Side-chain changes in a minibinder against an ArsR family regulator

The starting design was a 92-residue minibinder that laid two helices and a short loop against an ArsR family transcriptional regulator from Pseudonocardiaceae. All structures here were modelled, and the effects on binding were predicted from those models, not measured.

Target sequence: MEERRNITDPKALRALAHPLRWKLIEFVGREGTATATQCAQETGESVANCSYHLNLLAKYDYVEQAEGGQGREKPWRLVHQGQSISDVGMDKESELAAQAASGAFLDYALAQIKERSLTAHLEPDEWRLVLGISNNTDYMTPAEVQEIVDTVRTLLDKFGERRADPSLRPEGSRPVTMLLSSTVAPQQP

Starting binder sequence: GKKFKAEIELNIPSESKSESWDLLAEELEDFRKFLEEYKKYMNKVSSEEFKKDAEAIQRDAQFYRDVFERIRKKLDDDKPTLRIDLEFEEDN

The two are predicted to dock like this:
Amino acid sequence: MEERRNITDPKALRALAHPLRWKLIEFVGREGTATATQCAQETGESVANCSYHLNLLAKYDYVEQAEGGQGREKPWRLVHQGQSISDVGMDKESELAAQAASGAFLDYALAQIKERSLTAHLEPDEWRLVLGISNNTDYMTPAEVQEIVDTVRTLLDKFGERRADPSLRPEGSRPVTMLLSSTVAPQQP
Amino acid sequence: GKKFKAEIELNIPSESKSESWDLLAEELEDFRKFLEEYKKYMNKVSSEEFKKDAEAIQRDAQFYRDVFERIRKKLDDDKPTLRIDLEFEEDN
Repeated sequence: MEERRNITDPKALRALAHPLRWKLIEFVGREGTATATQCAQETGESVANCSYHLNLLAKYDYVEQAEGGQGREKPWRLVHQGQSISDVGMDKESELAAQAASGAFLDYALAQIKERSLTAHLEPDEWRLVLGISNNTDYMTPAEVQEIVDTVRTLLDKFGERRADPSLRPEGSRPVTMLLSSTVAPQQP
Repeated sequence: GKKFKAEIELNIPSESKSESWDLLAEELEDFRKFLEEYKKYMNKVSSEEFKKDAEAIQRDAQFYRDVFERIRKKLDDDKPTLRIDLEFEEDN
């Protein structure tokens, strides 16, 4: 049964304070399993460097070596389906680590969004018509924000099986990244 | 041949103790261990791969220098020091 990891340990949080590690987590999770060589091909980093970061991620239980492969190199897989960072109730050191991890994720995610937006014109029309950026600012209560988040999660739950089982991926399907970010404007004195 | 030298020195005075410094020290120790293993591995890679490895390792070193500076600024503490010296060379 899949589960998301709620990370509060500052060492584990600090391990996510590197954008390449977020990129590796995304790629390994997307593919189900991946070798360090495959990670290097995807990221443009060296095999030695990807292996270093994968081993560091393994130290903190984000990834593990999987069975299979062709005897040259064992693949990696995620230990958990996803990662959640909570800053509620944290001491100061854990809060700083959580901020660093979240910052690294945003660096990775926003760079990817920018890159793909700059090349979106190269995609077939059937993809261009359904992809894009939507941005709204509206007055909401916390309960209303939670309702939107829960609705989106429910709609996306059906795709979880496809990450672990390539045979469930429909012909013509492609990896689609969706980022939902909600923020509230700071209260001013 | 291929030559690689690495020195990493992080000094945290006792009055500067912090979980943030402890975490950085632990990651730098892991990085140091990786660099020692890389010294053994580098003779098995091509010149092209050695150059790619050097660039990637230099980026990680710069990442640790940047983390050091962010911690120093956030804690408003200029007593700790970090030195990372890396030299990559290939002679033919």

On the binder's first helix, Leu23 rested against target Pro10, Lys11 and Arg14, while Glu26, Glu27 and Asp30 formed salt bridges with a basic patch made of target Lys11, Arg21 and Lys59. Further along, binder Phe31, Phe34 and Tyr38 covered target Ala48 and Tyr52.

The second helix made more of the hydrogen bonds: binder Asp53 to target Ser46, binder Asp60 to target His18, Asn49 and His53, and binder Tyr64 to target Arg21 and Tyr52. Where the loop entered the first helix, binder Ser18 and Ser20 both bonded to target Glu93. Each variant below was built on and compared with the working design, meaning the best one up to that point.

1. L23D/D53K changed the leucine lying against target Pro10, Lys11 and Arg14, and the aspartate bonded to target Ser46. The variant ranked far lower and could not be placed reliably on the target. Losing nonpolar packing at one site or a hydrogen-bond acceptor at the other could each have hurt, and the pair did not separate them.

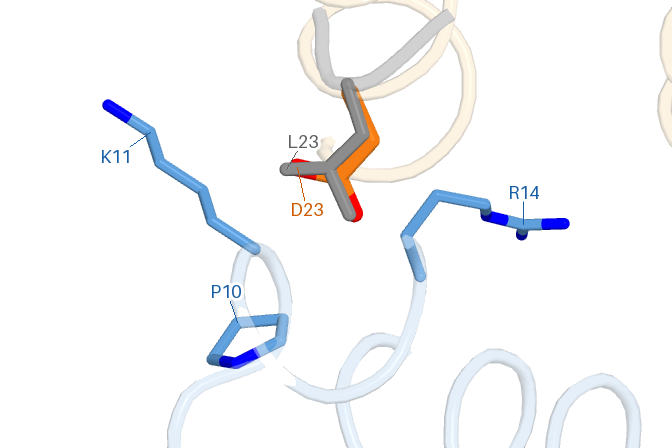
L23D overlaid on the earlier design's pose near target Pro10, Lys11 and Arg14, with the old side chain gray, the new one orange and target residues blue. Only one of the repeated predictions is pictured each time, with dashes for its possible hydrogen bonds; the text counts only contacts that most of the models share.

2. E27D shortened the glutamate that paired with target Arg21 and leaned on target Leu56. Predicted affinity fell, and the binding geometry became uncertain. Since the charge was unchanged, reach was the likely problem: aspartate has one methylene less with which to span the gap to the arginine.

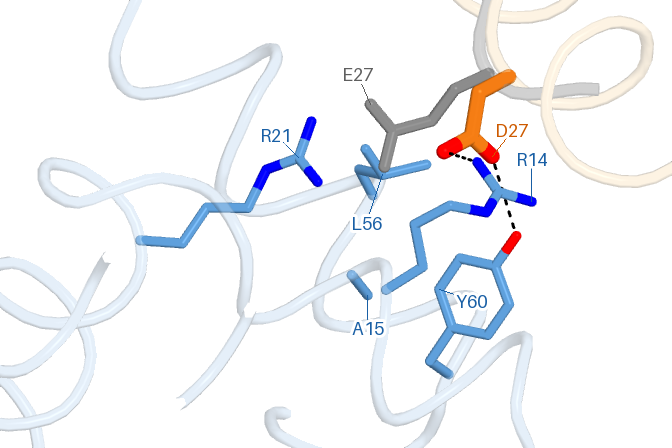
E27D with target Arg14, Arg21, Leu56 and Tyr60.

3. E27Q/F63H swapped that same glutamate for its amide and put histidine in place of the phenylalanine covering target Ala17 and His18. The pair was predicted to be deleterious. No dependable pose emerged. Glutamine keeps the length but cannot form a salt bridge, and histidine is smaller and more polar than phenylalanine, so either could have been responsible.

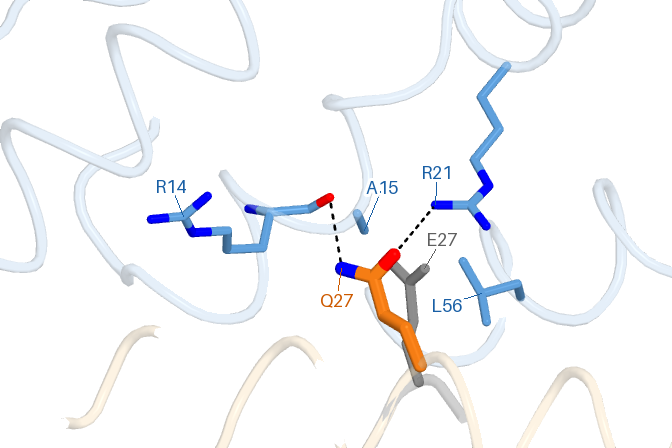
E27Q among target Arg14, Ala15, Arg21 and Leu56.

4. F31Y added a hydroxyl to a ring that sat against target Tyr52. The ranking hardly moved, and the change was not kept. Tyrosine made the same contact, suggesting that the ring did the work and the hydroxyl added little. Elsewhere, binder Lys74 lost its hydrogen bond to target Gln99 at no evident cost.

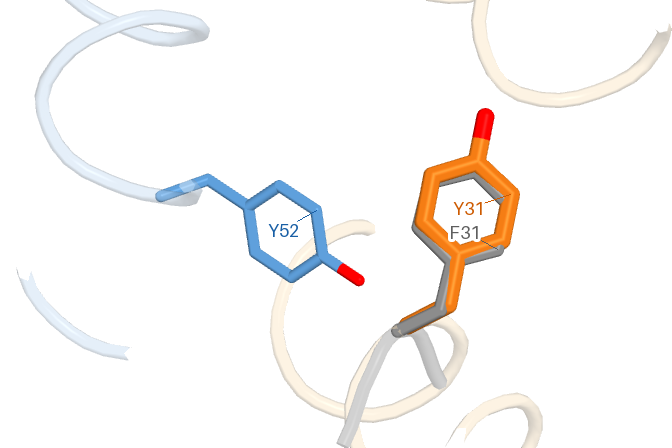
F31Y beside target Tyr52.

5. E19Y/A56Q replaced a glutamate touching target Pro10 and Glu93, along with an alanine tucked against target Asn49. The modelled interface deteriorated, leaving no trustworthy arrangement to inspect. Glutamine may have crowded a spot suited to a methyl group, although the tyrosine could equally have been the cause.

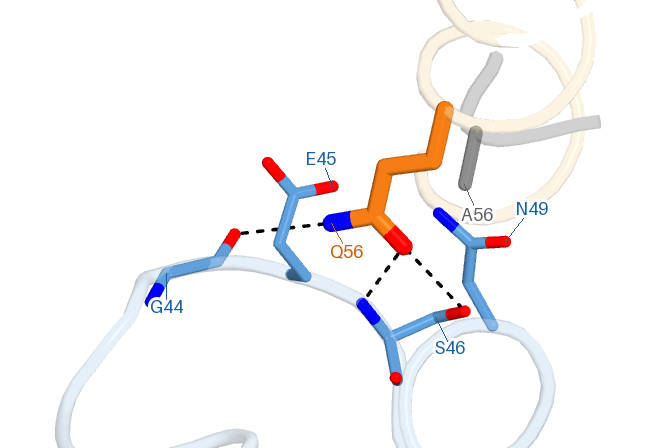
A56Q near target Gly44, Glu45, Ser46 and Asn49.

6. E26D trimmed the glutamate that formed salt bridges with target Lys11 and Lys59. It was predicted to be neutral, so Glu26 stayed. The aspartate gave up both bridges and only grazed target Lys59 and Tyr60. The same shortening had been costly at binder position 27, so these lysine pairings apparently mattered less, perhaps because flexible lysines are readily satisfied by water.

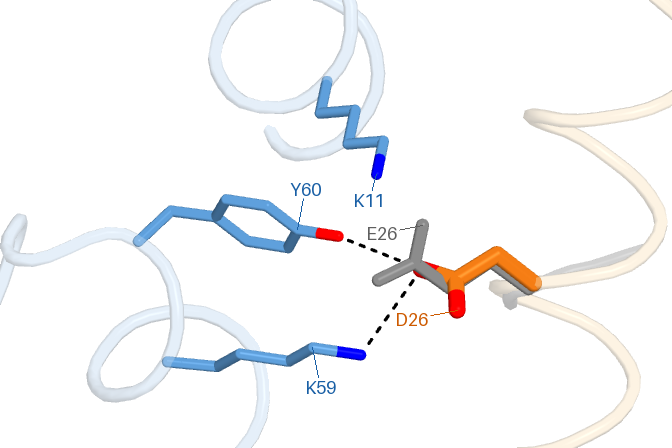
E26D with target Lys11, Lys59 and Tyr60.

7. L23I exchanged the leucine against target Pro10, Lys11 and Arg14 for its isomer. Predicted affinity rose, and this became the working design. Isoleucine touched the same residues, so the contacts alone did not explain the gain. Branching nearer the backbone may have fitted the proline ring and the nonpolar stems of the basic side chains more closely.

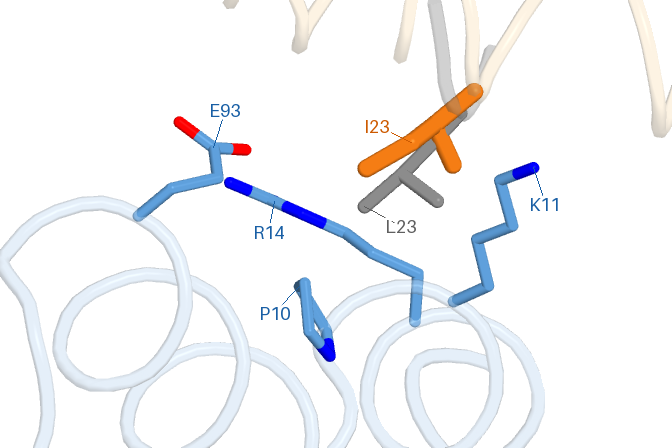
L23I with target Pro10, Lys11, Arg14 and Glu93.

8. A56T/D60N enlarged the alanine beside target Asn49 and neutralized the aspartate bonded to target His18, Asn49 and His53. Predicted affinity fell steeply. Threonine still met target Asn49, and asparagine kept the bonds to target Asn49 and His53, but the one to His18 was gone. A carboxylate accepts hydrogen bonds at both oxygens and may suit this cluster better than an amide, though the threonine's bulk could also have contributed.

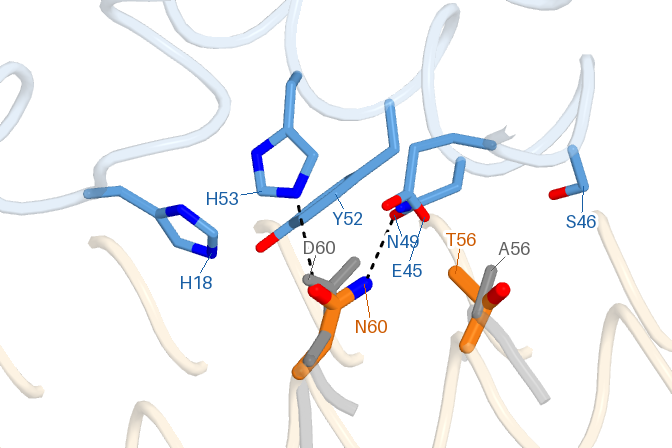
D60N and A56T with target His18, Ser46, Asn49 and His53.

9. Y41A removed a ring on the first helix that only brushed target Ala48. This variant ranked about level with the working design and was set aside. Alanine made no lasting contact with the target, so the tyrosine had probably contributed little.

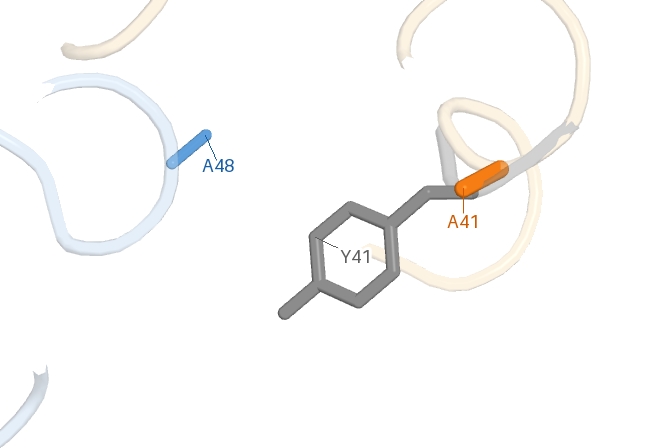
Y41A near target Ala48.

10. S14E/Y41K put charges on a loop position with no regular target partner and on that same peripheral tyrosine site. Predicted affinity was essentially unchanged, and neither change was carried forward. Both new side chains lacked a persistent contact, as would be expected of positions outside the main interface. Binder Asp60 also lost its bond to target Asn49, hinting that this particular link could be spared.

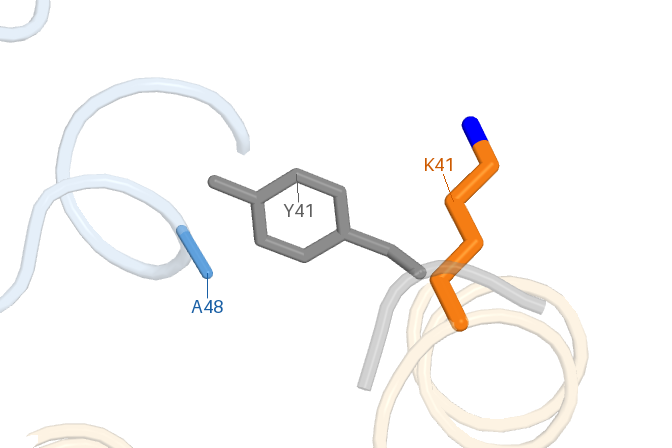
Y41K near target Ala48.

11. F31W installed a larger ring system where phenylalanine lay against target Tyr52. The modelled interface improved, and Trp31 joined Ile23 in the working design. Tryptophan kept the same partner, while binder Tyr64 lost its hydrogen bond to target Arg21. Given that tyrosine had been neutral here, the broader face of the indole probably supplied packing that a hydroxyl could not.

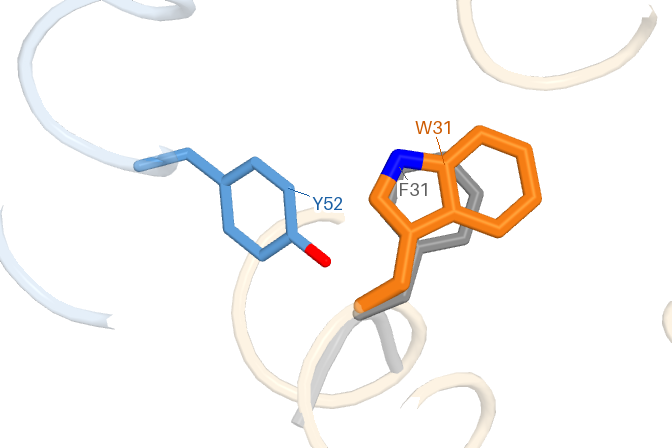
F31W beside target Tyr52.

12. D53H/D60N replaced two aspartates on the second helix, one bonded to target Ser46 and the other to target His18, Asn49 and His53. The combination was predicted to be strongly deleterious, and its position on the target was unresolved. Both variants containing D60N had now fared badly, which cast suspicion on that change, but each had carried a second change too.

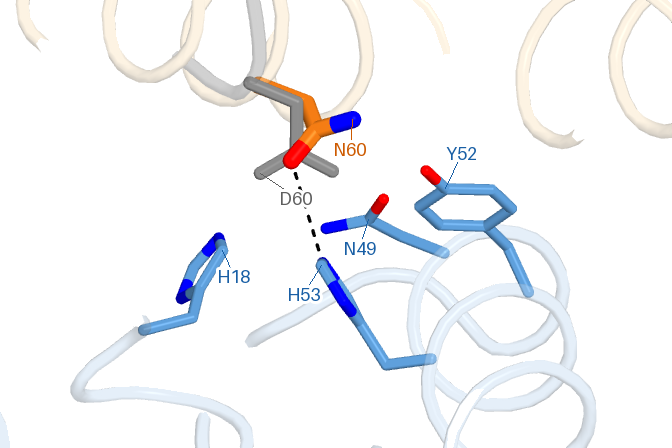
D60N among target His18, Asn49, Tyr52 and His53.

13. K74L made a hydrophobic residue of the lysine that, in the working design, rested on target Leu96. The change was predicted to be neutral and was not retained. Leucine made only glancing contact with target Leu96. Its shorter reach may have offset any benefit of pairing two nonpolar side chains, or this contact may simply have mattered little.

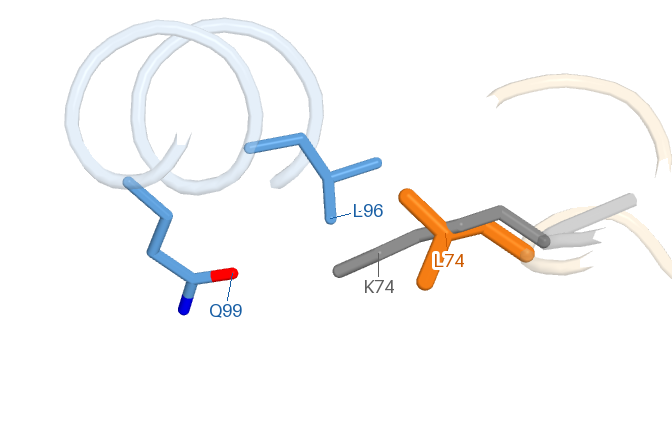
K74L with target Leu96 and Gln99.

14. D60R, made alone, reversed the charge of the aspartate held by target His18, Asn49 and His53. It ranked far below the working design, with no credible pose. Arginine is much longer and donates hydrogen bonds where aspartate accepts them, so it probably matched neither the space nor the partners. Together with the asparagine variants, this pointed to a preference for a short acid.

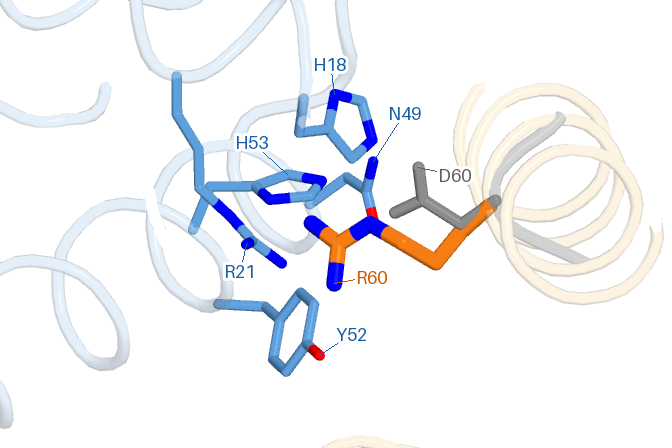
D60R superimposed on the earlier design's pose, with target His18, Arg21, Asn49 and His53.

15. F34L substituted a smaller, aliphatic side chain for the ring spanning target Ala48 and Tyr52. The modelled interface deteriorated sharply, and the new contacts could not be assigned with confidence. Hydrophobicity alone seemed insufficient here, as leucine lacks the reach and flat face of a phenyl ring.

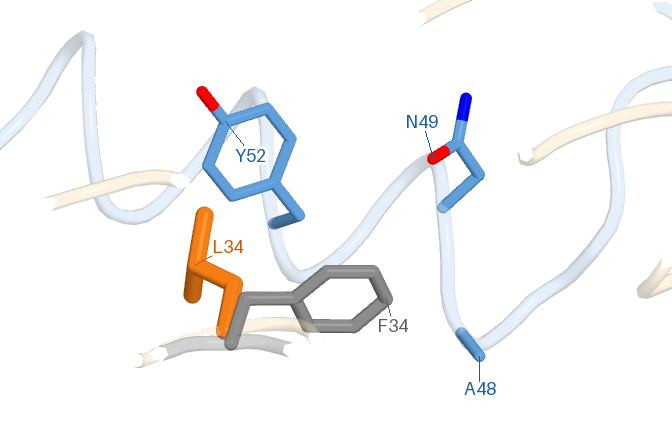
F34L overlaid on the earlier design's pose, with target Ala48, Asn49 and Tyr52.

16. F34R/R59L changed that same phenylalanine and the arginine that formed a salt bridge with target Glu45. There was a large fall in predicted affinity. The complex was too uncertain to read, but a charge on the nonpolar patch and a missing ion pair were both plausible costs. Because changing binder Phe34 alone had been so damaging, this said little about binder Arg59.

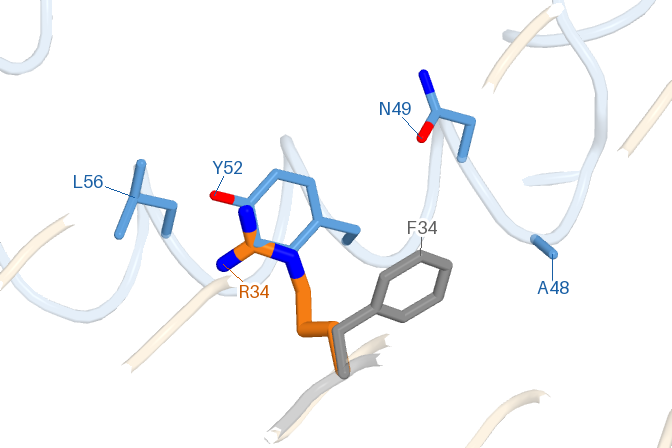
F34R placed on the earlier design's pose, with target Ala48, Asn49, Tyr52 and Leu56.

17. F34M put a long, flexible, nonpolar side chain in place of the ring on target Ala48 and Tyr52. This too ranked far lower and gave no reliable binding geometry. With leucine and methionine each failing as single changes, the simplest inference was that the site favored phenylalanine's rigid aromatic shape.

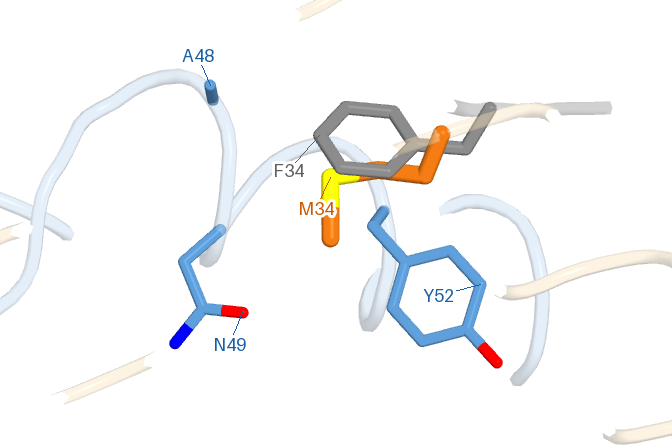
F34M with target Ala48, Asn49 and Tyr52.

18. V67T/I71L altered two residues of the second helix, neither in consistent contact with the target. The pair was predicted to be beneficial and entered the working design. Binder Thr67 just reached target Arg14, while Leu71 still had no regular partner. Elsewhere, binder Ser18 regained the bond to target Glu93 seen at the start, and a close approach of like charges between binder Glu19 and target Glu93 disappeared. A small shift in how the binder sat might explain this, but the direct contacts did not, and neither change could be credited alone.

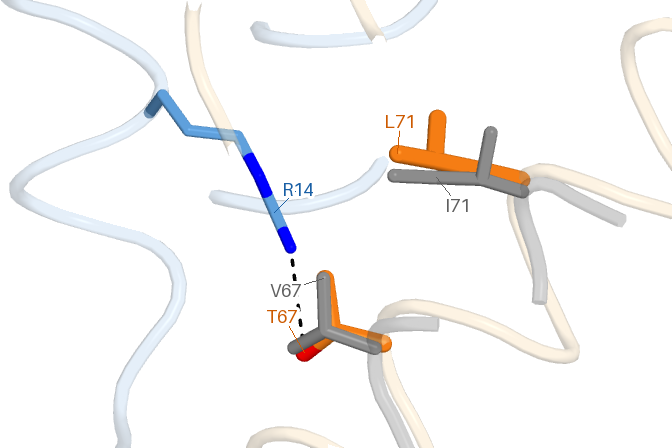
V67T and I71L with target Arg14.

The best design overall carried L23I/F31W/V67T/I71L. It ranked far higher than the start, and its interface was modelled with confidence.

Final binder sequence: GKKFKAEIELNIPSESKSESWDILAEELEDWRKFLEEYKKYMNKVSSEEFKKDAEAIQRDAQFYRDTFERLRKKLDDDKPTLRIDLEFEEDN

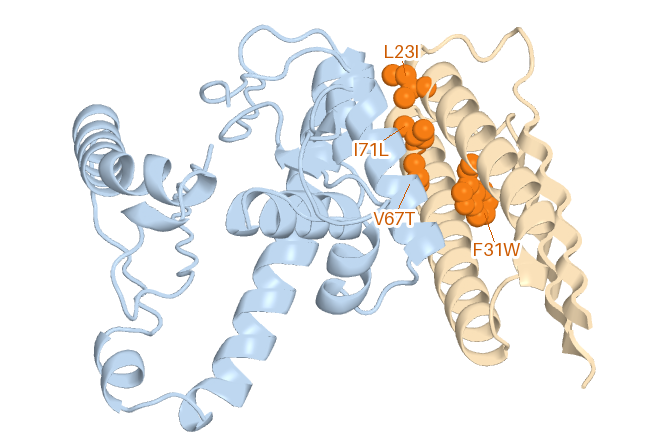
The whole final complex, with the target pale blue, the binder pale orange and the side chains that differ from the start as orange spheres.

For packing against this target, the predictions favored aromatic residues around target Tyr52: phenylalanine at binder position 34, which also covered target Ala48, and tryptophan at position 31. They preferred isoleucine to leucine at binder position 23, against target Pro10, Lys11 and Arg14. For polar contacts, they favored a short aspartate at binder position 60, facing target His18, Asn49 and His53, and a full-length glutamate at position 27 to reach target Arg21. Binder Thr67 and Leu71 were favored as a pair.

Binder Glu19, Asp53, Ala56, Arg59 and Phe63 were changed only in pairs that ranked lower, so keeping them was the cautious reading, with their individual worth unknown. Binder positions 14, 26, 41 and 74 tolerated what was tried. The changes the predictions most clearly argued against were replacing the ring at binder position 34 with an aliphatic chain, putting a long cation at 60, and shortening the acid at 27.